# Fitting a nanobody to the surface of YtxJ

The site on the bacillithiol system redox-active protein YtxJ posed a mixed chemical problem. A helix and neighboring strands presented aliphatic and aromatic side chains among charged groups and exposed backbone. A binder covering such a surface must bury the nonpolar parts while giving polar atoms new partners for the water they lose.

Every structure here was predicted, and every outcome came from evaluating those models rather than from measurement.

Target sequence: MAQYREIDSIEQWNEALKGSTERPLVVFKHSTTCPVSANAHREFQEYLDSNAREDADYVLVKVIESRPVSNQIAEDTAVTHASPQILLVQNKEKVWTTSHWAITKEHITAVLD

Starting nanobody: EVQLLESGGGEVQPGGSLRLSCAASGFTFSDYYMSWYRQAPGKQREWVSTITDSGRTYYAESVKGRFTISRDNAKNTLYLQMSSLRAEDTAVYYCAREPAVRIRGLLSPAQEVWGQGTLVTVKP

Computed backbone of the complex, before any changes:
């Protein structure tokens, strides 16, 4: 079982990104007003509750409330913004990303296996 | 250059079966996780199934028990055996190369690569 940290500042993002040189970093970009994002968030939480790798770090960004952070993530990873969106980052580079209805517990489990 | 070419789509009656193939070239096929996605008209692309480099398989809930993903590394080919097909399975199906995730010390940044897609139509 694992838990995510919500990040809401550029400094928190920079710390998470730096940590990706030691441990895989999973970034979930969440829109609190979108039903598709609510579904993806539930799927992400189910992954964390049951199948989560404990040797990875998990963070969540609310894309409306923390727009500067959301924009910085897109710039630093060179991944065009989408919401909901999940990214796997290692060594400060995007290794995998998906969005919308492709964000499922089973898909996350498969990619991180 | 990295290429993925899907085949095997077509029209089928409800309850019928189809086998999709994806011929891969330009990379070491056995090193990568491979996936199938699909996109129905007017909908966003959705994940269908993934097979790891070691052969472990994962399925979307909507297809579990009806679809079987497999790979033949000697032929650089990915397969999707579809059975008990339903109208909601009508979509363009895409083969995709995903990165092989080696969390214990080796990750390869990988460019996501997609095929052109093959149309599956399940008649009403």
């Amino acid at each position: 079982m694992a838990q995510y940290r919500e990040i809401d500042s550029i400094e928190q993002w920079n710390e998470a990104l730096k940590g990706s040189t030691e441990r895989p970093l999973v970034v979930f970009k969440h829109s609190t007003t979108c039903p598709v994002s609510a579904n993806a968030h539930r799927e992400f939480q189910e992954y964390l509750d049951s199948n989560a790798r404990e040797d990875a770090d998990y963070v969540l960004v609310k894309v409306i409330e923390s727009r500067p952070v959301s924009n910085q993530i897109a710039e630093d990873t060179a991944v065009t913004h989408a919401s909901p969106q999940i990214l796997l980052v290692q060594n400060k580079e995007k290794v995998w990303t998906t969005s919308h209805w492709a964000i499922t517990k089973e898909h996350i489990t498969a990619v991180l296996d | 250059e990295v290429q993925l070419l899907e085949s095997g789509g077509g029209e089928v009656q409800p309850g019928g079966s189809l086998r999709l193939s994806c011929a891969a070239s330009g990379f070491t096929f056995s090193d990568y996780y491979m996936s199938w996605y699909r996109q129905a008209p007017g909908k966003q692309r959705e994940w269908v199934s993934t097979i790891t480099d070691s052969g472990r398989t994962y399925y979307a809930e909507s297809v579990k028990g009806r679809f079987t993903i497999s790979r033949d590394n000697a032929k650089n080919t990915l397969y999707l055996q579809m059975s008990s097909l339903r109208a909601e399975d009508t979509a363009v199906y895409y083969c995709a190369r995903e990165p092989a995730v080696r969390i214990r010390g080796l990750l390869s940044p990988a460019q996501e690569v997609w095929g052109q897609g093959t149309l599956v139509t399940v008649k009403p």

Numbering is sequential along each chain, with no antibody scheme. Each round applied one or more swaps to the best nanobody so far, called the baseline. Residues belong to the nanobody unless marked as the target's.

## Round 1: Y59D

Y59 in CDR2 only grazed target E106. Swapping it for aspartate came out behind in the prediction, and the complex could not be modelled reliably. Repulsion from that glutamate was possible, but so faint a contact explained little.

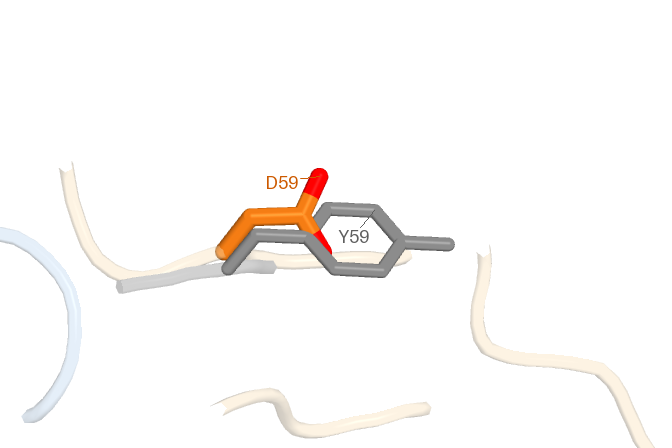
Y59D, with the old side chain gray and the new one orange; target residues, blue in close-ups, are too distant to appear here. In every panel, a dashed line is a polar contact in that particular model; a bond that most other predictions lack is treated as absent in the text.

## Round 2: T50D

T50 in CDR2 rested against target A110. The calculation strongly disfavored aspartate here and found no dependable binding geometry. Burying a charge against a methyl group probably cost hydration and offered nothing in return.

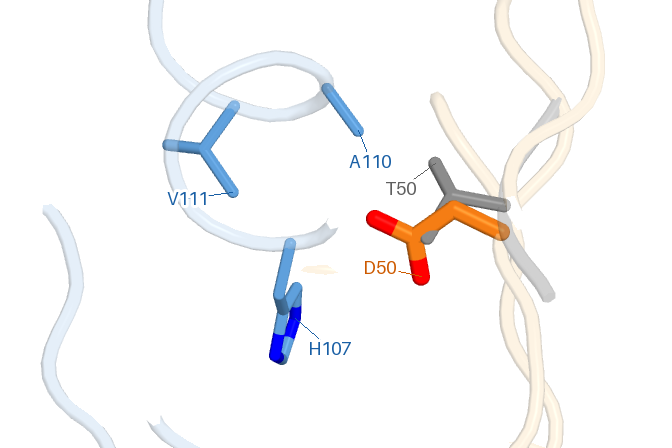
T50D beside target H107, A110 and V111.

## Round 3: Y58D/I103R

Y58 in CDR2 lay across target T109, A110 and D113, hydrogen-bonding to the last, while I103 in CDR3 brushed target R53 and D55. The pair came out far behind, with no trustworthy placement. Trading the ring for an acid near target D113 was a plausible cause, though neither swap was tested alone.

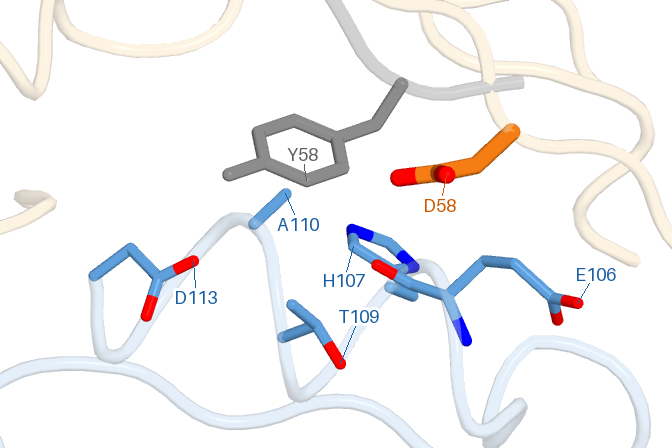
Y58D with target E106, T109, A110 and D113.

## Round 4: Y33L/T52K/A100V

Y33 in CDR1 contacted target A110 and hydrogen-bonded to the backbone of target D113. T52 in CDR2 scarcely reached that aspartate, and A100 in CDR3 had no consistent partner. Together the swaps came out far ahead in the prediction and became the baseline.

L33 now met target V111, K52 hydrogen-bonded to the backbone of target A110 and D113, and V100 leaned on target W96. Elsewhere, Q44, W47 and P109 gained packing against target W101, T104 and V95, respectively. Y37 and Q44 lost their hydrogen bonds to target H107 and H100, and P99 left target V95. Lysine may have suited the exposed carbonyls at the helix end while the aliphatic residues covered nonpolar surface, but their contributions could not be separated.

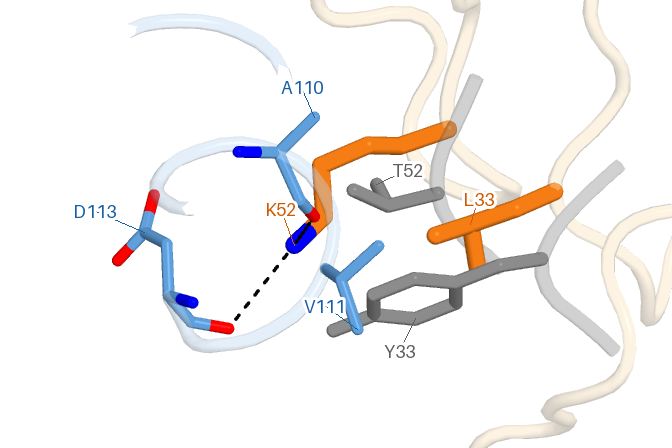
Y33L and T52K near target A110, V111 and D113.

## Round 5: K52W/R102Y

K52 hydrogen-bonded to the target backbone at A110 and D113, as did R102 of CDR3 at target V111 and D113. The aromatic replacements were heavily disfavored, leaving the nanobody's position uncertain. Rigid rings probably could not reach the carbonyls as the flexible, positive side chains had.

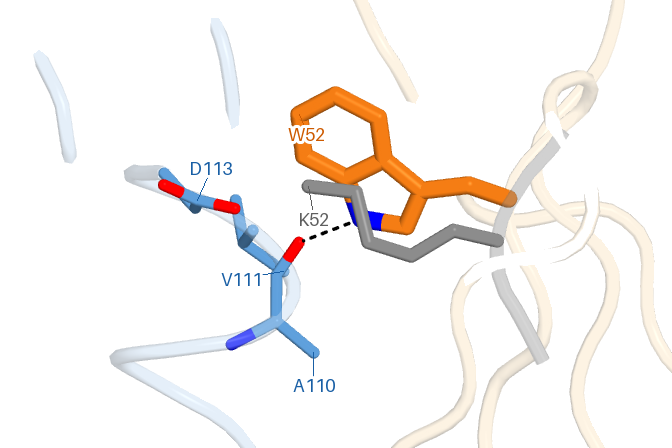
K52W beside target A110, V111 and D113.

## Round 6: Y58S/R102I

Y58 covered target T109 and A110 and hydrogen-bonded to target D113, while R102 engaged the nearby target backbone. This variant fell far behind, and no convincing complex emerged. Serine lacks the ring's surface and isoleucine has no side-chain donor, so either loss could have mattered.

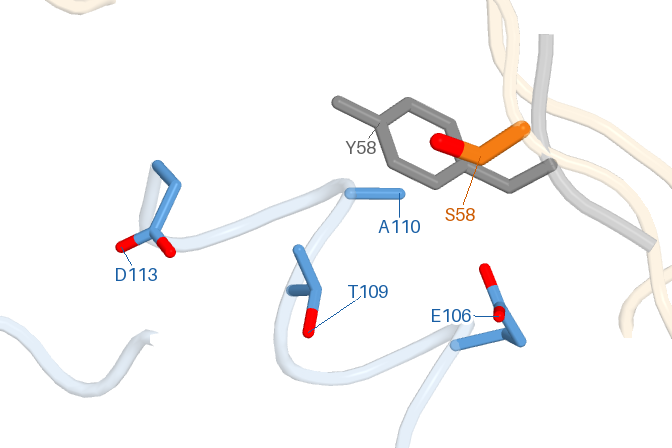
Y58S with target E106, T109, A110 and D113.

## Round 7: P99D

P99 in CDR3 sat against target W96. Aspartate was favored by the calculation and joined the baseline.

D99 kept that contact, adding a salt bridge to target K94 and a hydrogen bond to the backbone of target T97. This lone swap probably helped because the new charge had a complementary partner. Removing proline also frees a backbone NH, which may have suited the neighboring target strand.

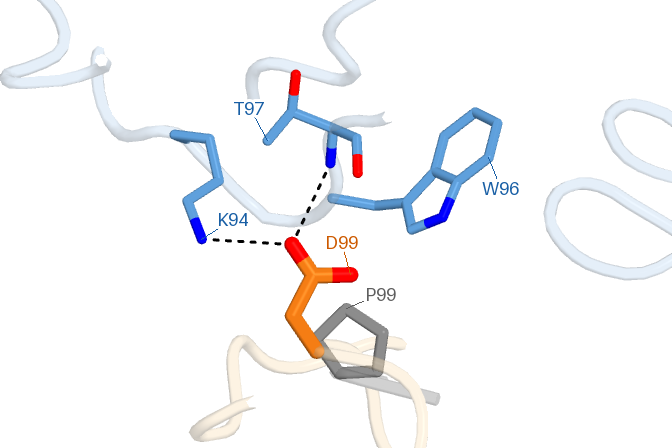
P99D among target K94, W96 and T97.

## Round 8: L107I

L107 in CDR3 made a backbone hydrogen bond to target Q90. Its isomer isoleucine came out behind in the prediction.

I107 preserved the bond and nestled against target L88, V95 and L112, while V100 also reached target V95. These added contacts did not explain the result. Branching nearer the backbone may have strained the loop.

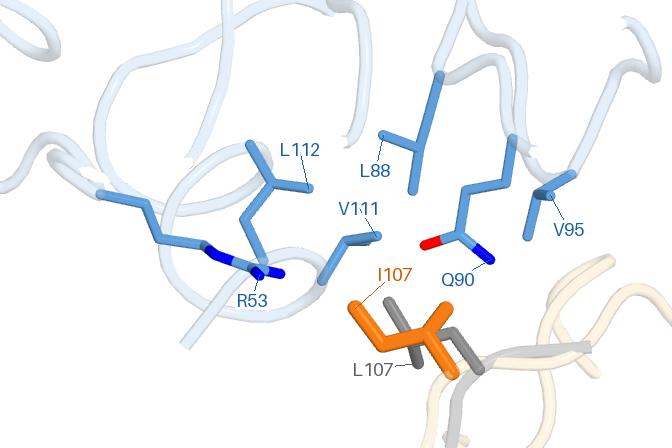
L107I with target L88, Q90, V95 and L112.

## Round 9: P109A

P109 in CDR3 pressed against target V95. The calculation disfavored alanine, which only skimmed target K94 and V95, although V100 picked up contact with that valine. Proline probably supplied useful packing, loop rigidity or both.

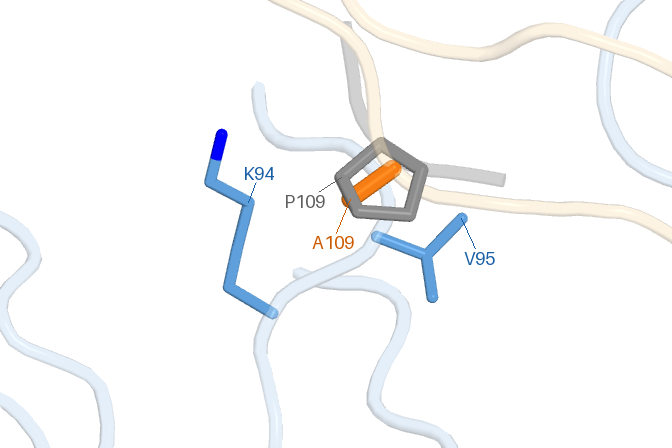
P109A beside target K94 and V95.

## Round 10: Y59L/R102H

Y59 lay at the fringe of target E106, and R102 hydrogen-bonded to the backbone of target V111 and D113. The pair came out behind the baseline.

L59 remained peripheral, H102 kept only the bond to target D113, and V100 gained contact with target V95. Histidine's shorter reach and weaker charge may have counted, though an effect of losing Y59 could not be excluded.

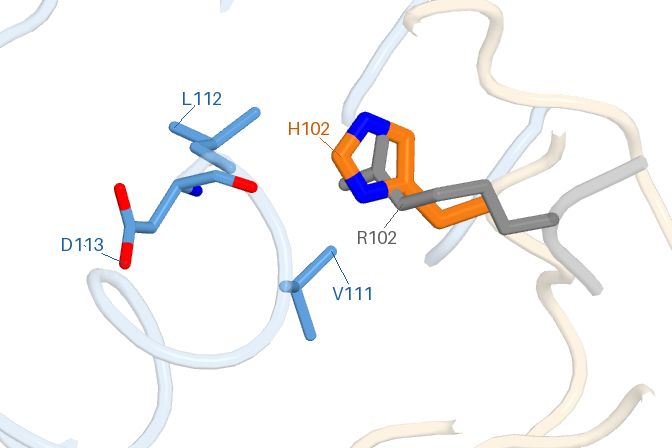
R102H near target V111, L112 and D113.

## Round 11: R56P/Y58V/E98Y

R56 in CDR2 formed a salt bridge with target D113, Y58 bonded to the same residue while covering the helix, and E98 in CDR3 hydrogen-bonded to target H107. The combination was strongly disfavored and yielded no reliable arrangement. Removing several polar partners at once was a likely cause, and proline may also have distorted CDR2.

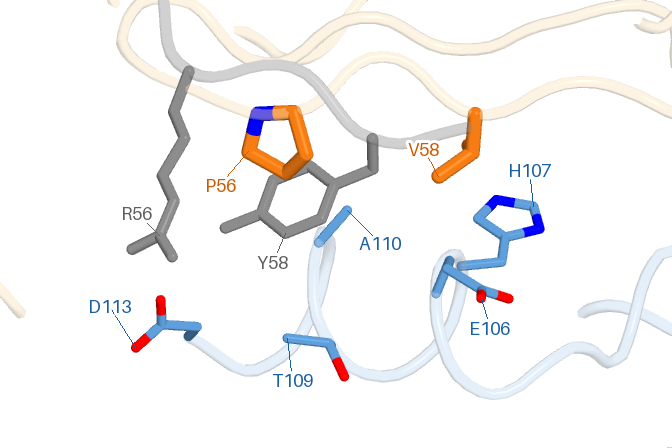
Y58V and R56P with target T109, A110 and D113.

## Round 12: Y58E/V100W

Y58 lay on target T109 and A110, and V100 on target W96. The prediction put these swaps far behind and could not place the nanobody with confidence. Glutamate may have been repelled by target D113, or tryptophan may have been too bulky.

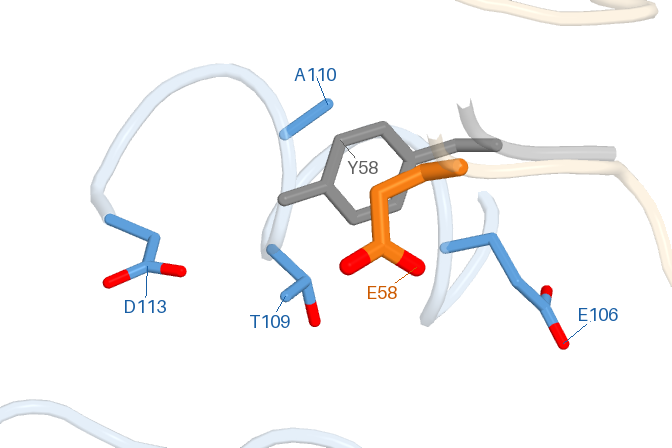
Y58E near target E106, T109, A110 and D113.

## Round 13: V100W/R102V

V100 touched target W96, while R102 held the backbone at the target's C-terminal end. The calculation disfavored the pair by a wide margin, and the binding geometry was unresolved. Added bulk and lost hydrogen bonds were both plausible causes.

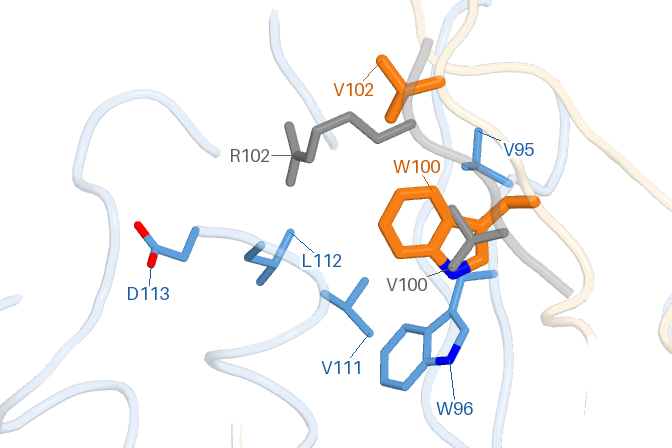
V100W and R102V with target V95, W96, V111 and D113.

## Round 14: R56K/E98Q/V100W

R56 paired with target D113, E98 bonded to target H107, and V100 contacted target W96. This design came out far behind.

K56 retained the salt bridge, but Q98 lost the histidine bond and merely brushed target W96. W100 spread over target V95, W96 and V111. Although Y58 and L107 gained packing, L33, Q44 and W47 lost theirs with target V111, W101 and A102, respectively. The large ring may have shifted the interface, with the loss of E98's charge another possible cost.

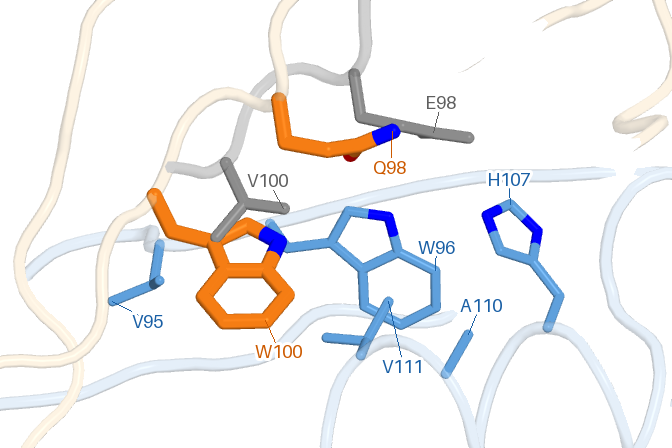
V100W and E98Q among target V95, W96, H107 and V111.

## Round 15: E98H/P109M

E98 hydrogen-bonded to target H107, and P109 rested on target V95. Replacing both was heavily disfavored by the calculation, which gave no credible pose. Histidine was probably a poorer partner for the target's histidine, and methionine may have loosened the loop.

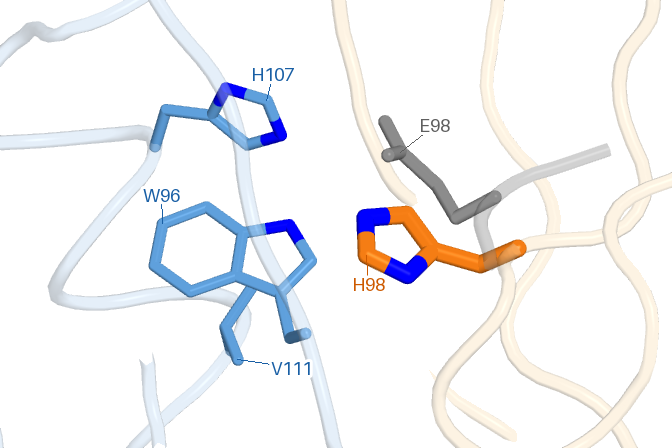
E98H beside target W96, H107 and V111.

## Round 16: D99S/V100Y/S108K

D99 engaged target K94, W96 and T97, V100 shared that tryptophan, and S108 in CDR3 grazed target V95. In the prediction, the variant landed far behind.

S99 bonded to the backbone of target V95 but lacked the salt bridge, Y100 covered target V95, W96 and V111, and K108 found no stable partner. W47 lost target T104 and gained target A110, Y58 and L107 added packing, and L33 and T50 lost their helix contacts. The missing salt bridge and crowding by the ring could each have contributed.

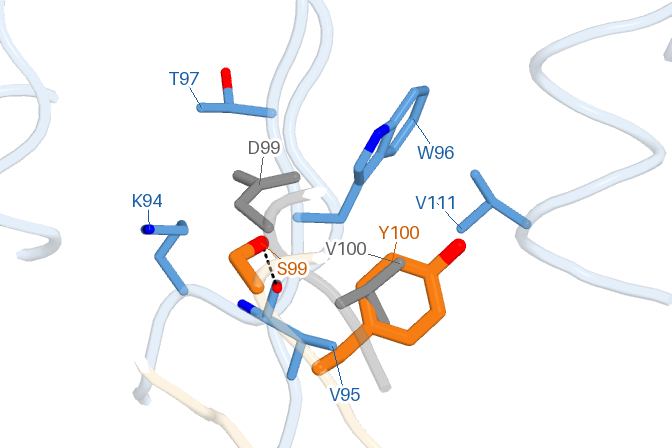
D99S and V100Y with target K94, V95, W96, T97 and V111.

## Round 17: F29L/S108R

F29 in CDR1 made no lasting target contact, and S108 hardly reached target V95. The pair came out ahead in the prediction and was carried forward.

L29 likewise had no steady partner, and R108 still only grazed that valine. L107 gained packing against target L88 and L112, while R102 lost its bond to the backbone of target V111. Direct contacts did not explain the gain, which may have reflected a change in loop shape.

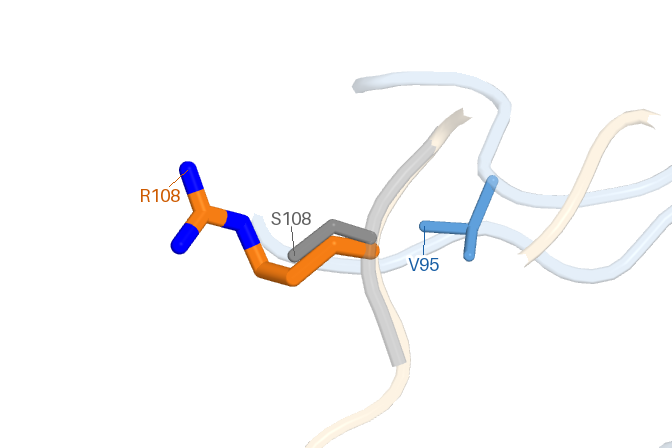
S108R beside target V95.

## What the predictions favor

The best design carried F29L/Y33L/T52K/P99D/A100V/S108R. It came out far ahead of the starting nanobody, with a confidently predicted interface.

Final nanobody: EVQLLESGGGEVQPGGSLRLSCAASGFTLSDYLMSWYRQAPGKQREWVSTIKDSGRTYYAESVKGRFTISRDNAKNTLYLQMSSLRAEDTAVYYCAREDVVRIRGLLRPAQEVWGQGTLVTVKP

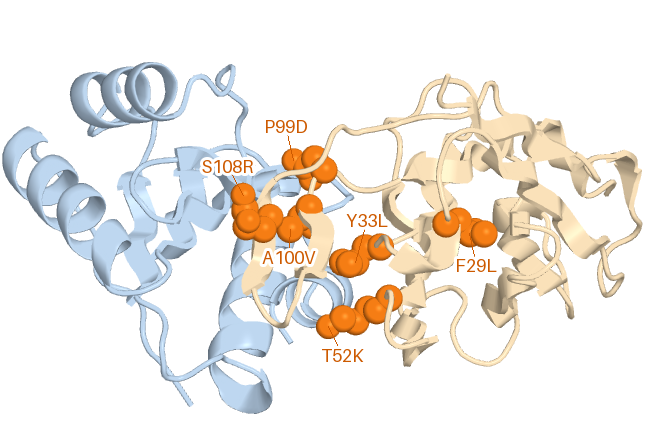
The final complex, with the target pale blue, the nanobody pale orange and side chains that differ from the start as orange spheres.

Along the target's last helix, the predictions favor uncharged packing from L33, T50 and Y58, supported by framework Y37 and W47, which were never varied. Around target D113, they favor long, positive hydrogen-bond donors at binder positions 52, 56 and 102. Acids suit places with a partner: D99 opposite target K94, and E98 opposite target H107. Against the target's strands, modest nonpolar side chains are preferred, namely V100, L107 and P109.

The calculations argue against aspartate at binder positions 50 and 59, isoleucine at 107 and alanine at 109. They also discourage large aromatics at 52 or 100 and replacing Y58, E98 or R102, although that evidence came only from combined swaps. Extra contact alone did not ensure better predicted binding, and the favored designs combined moderate packing with well-paired charges.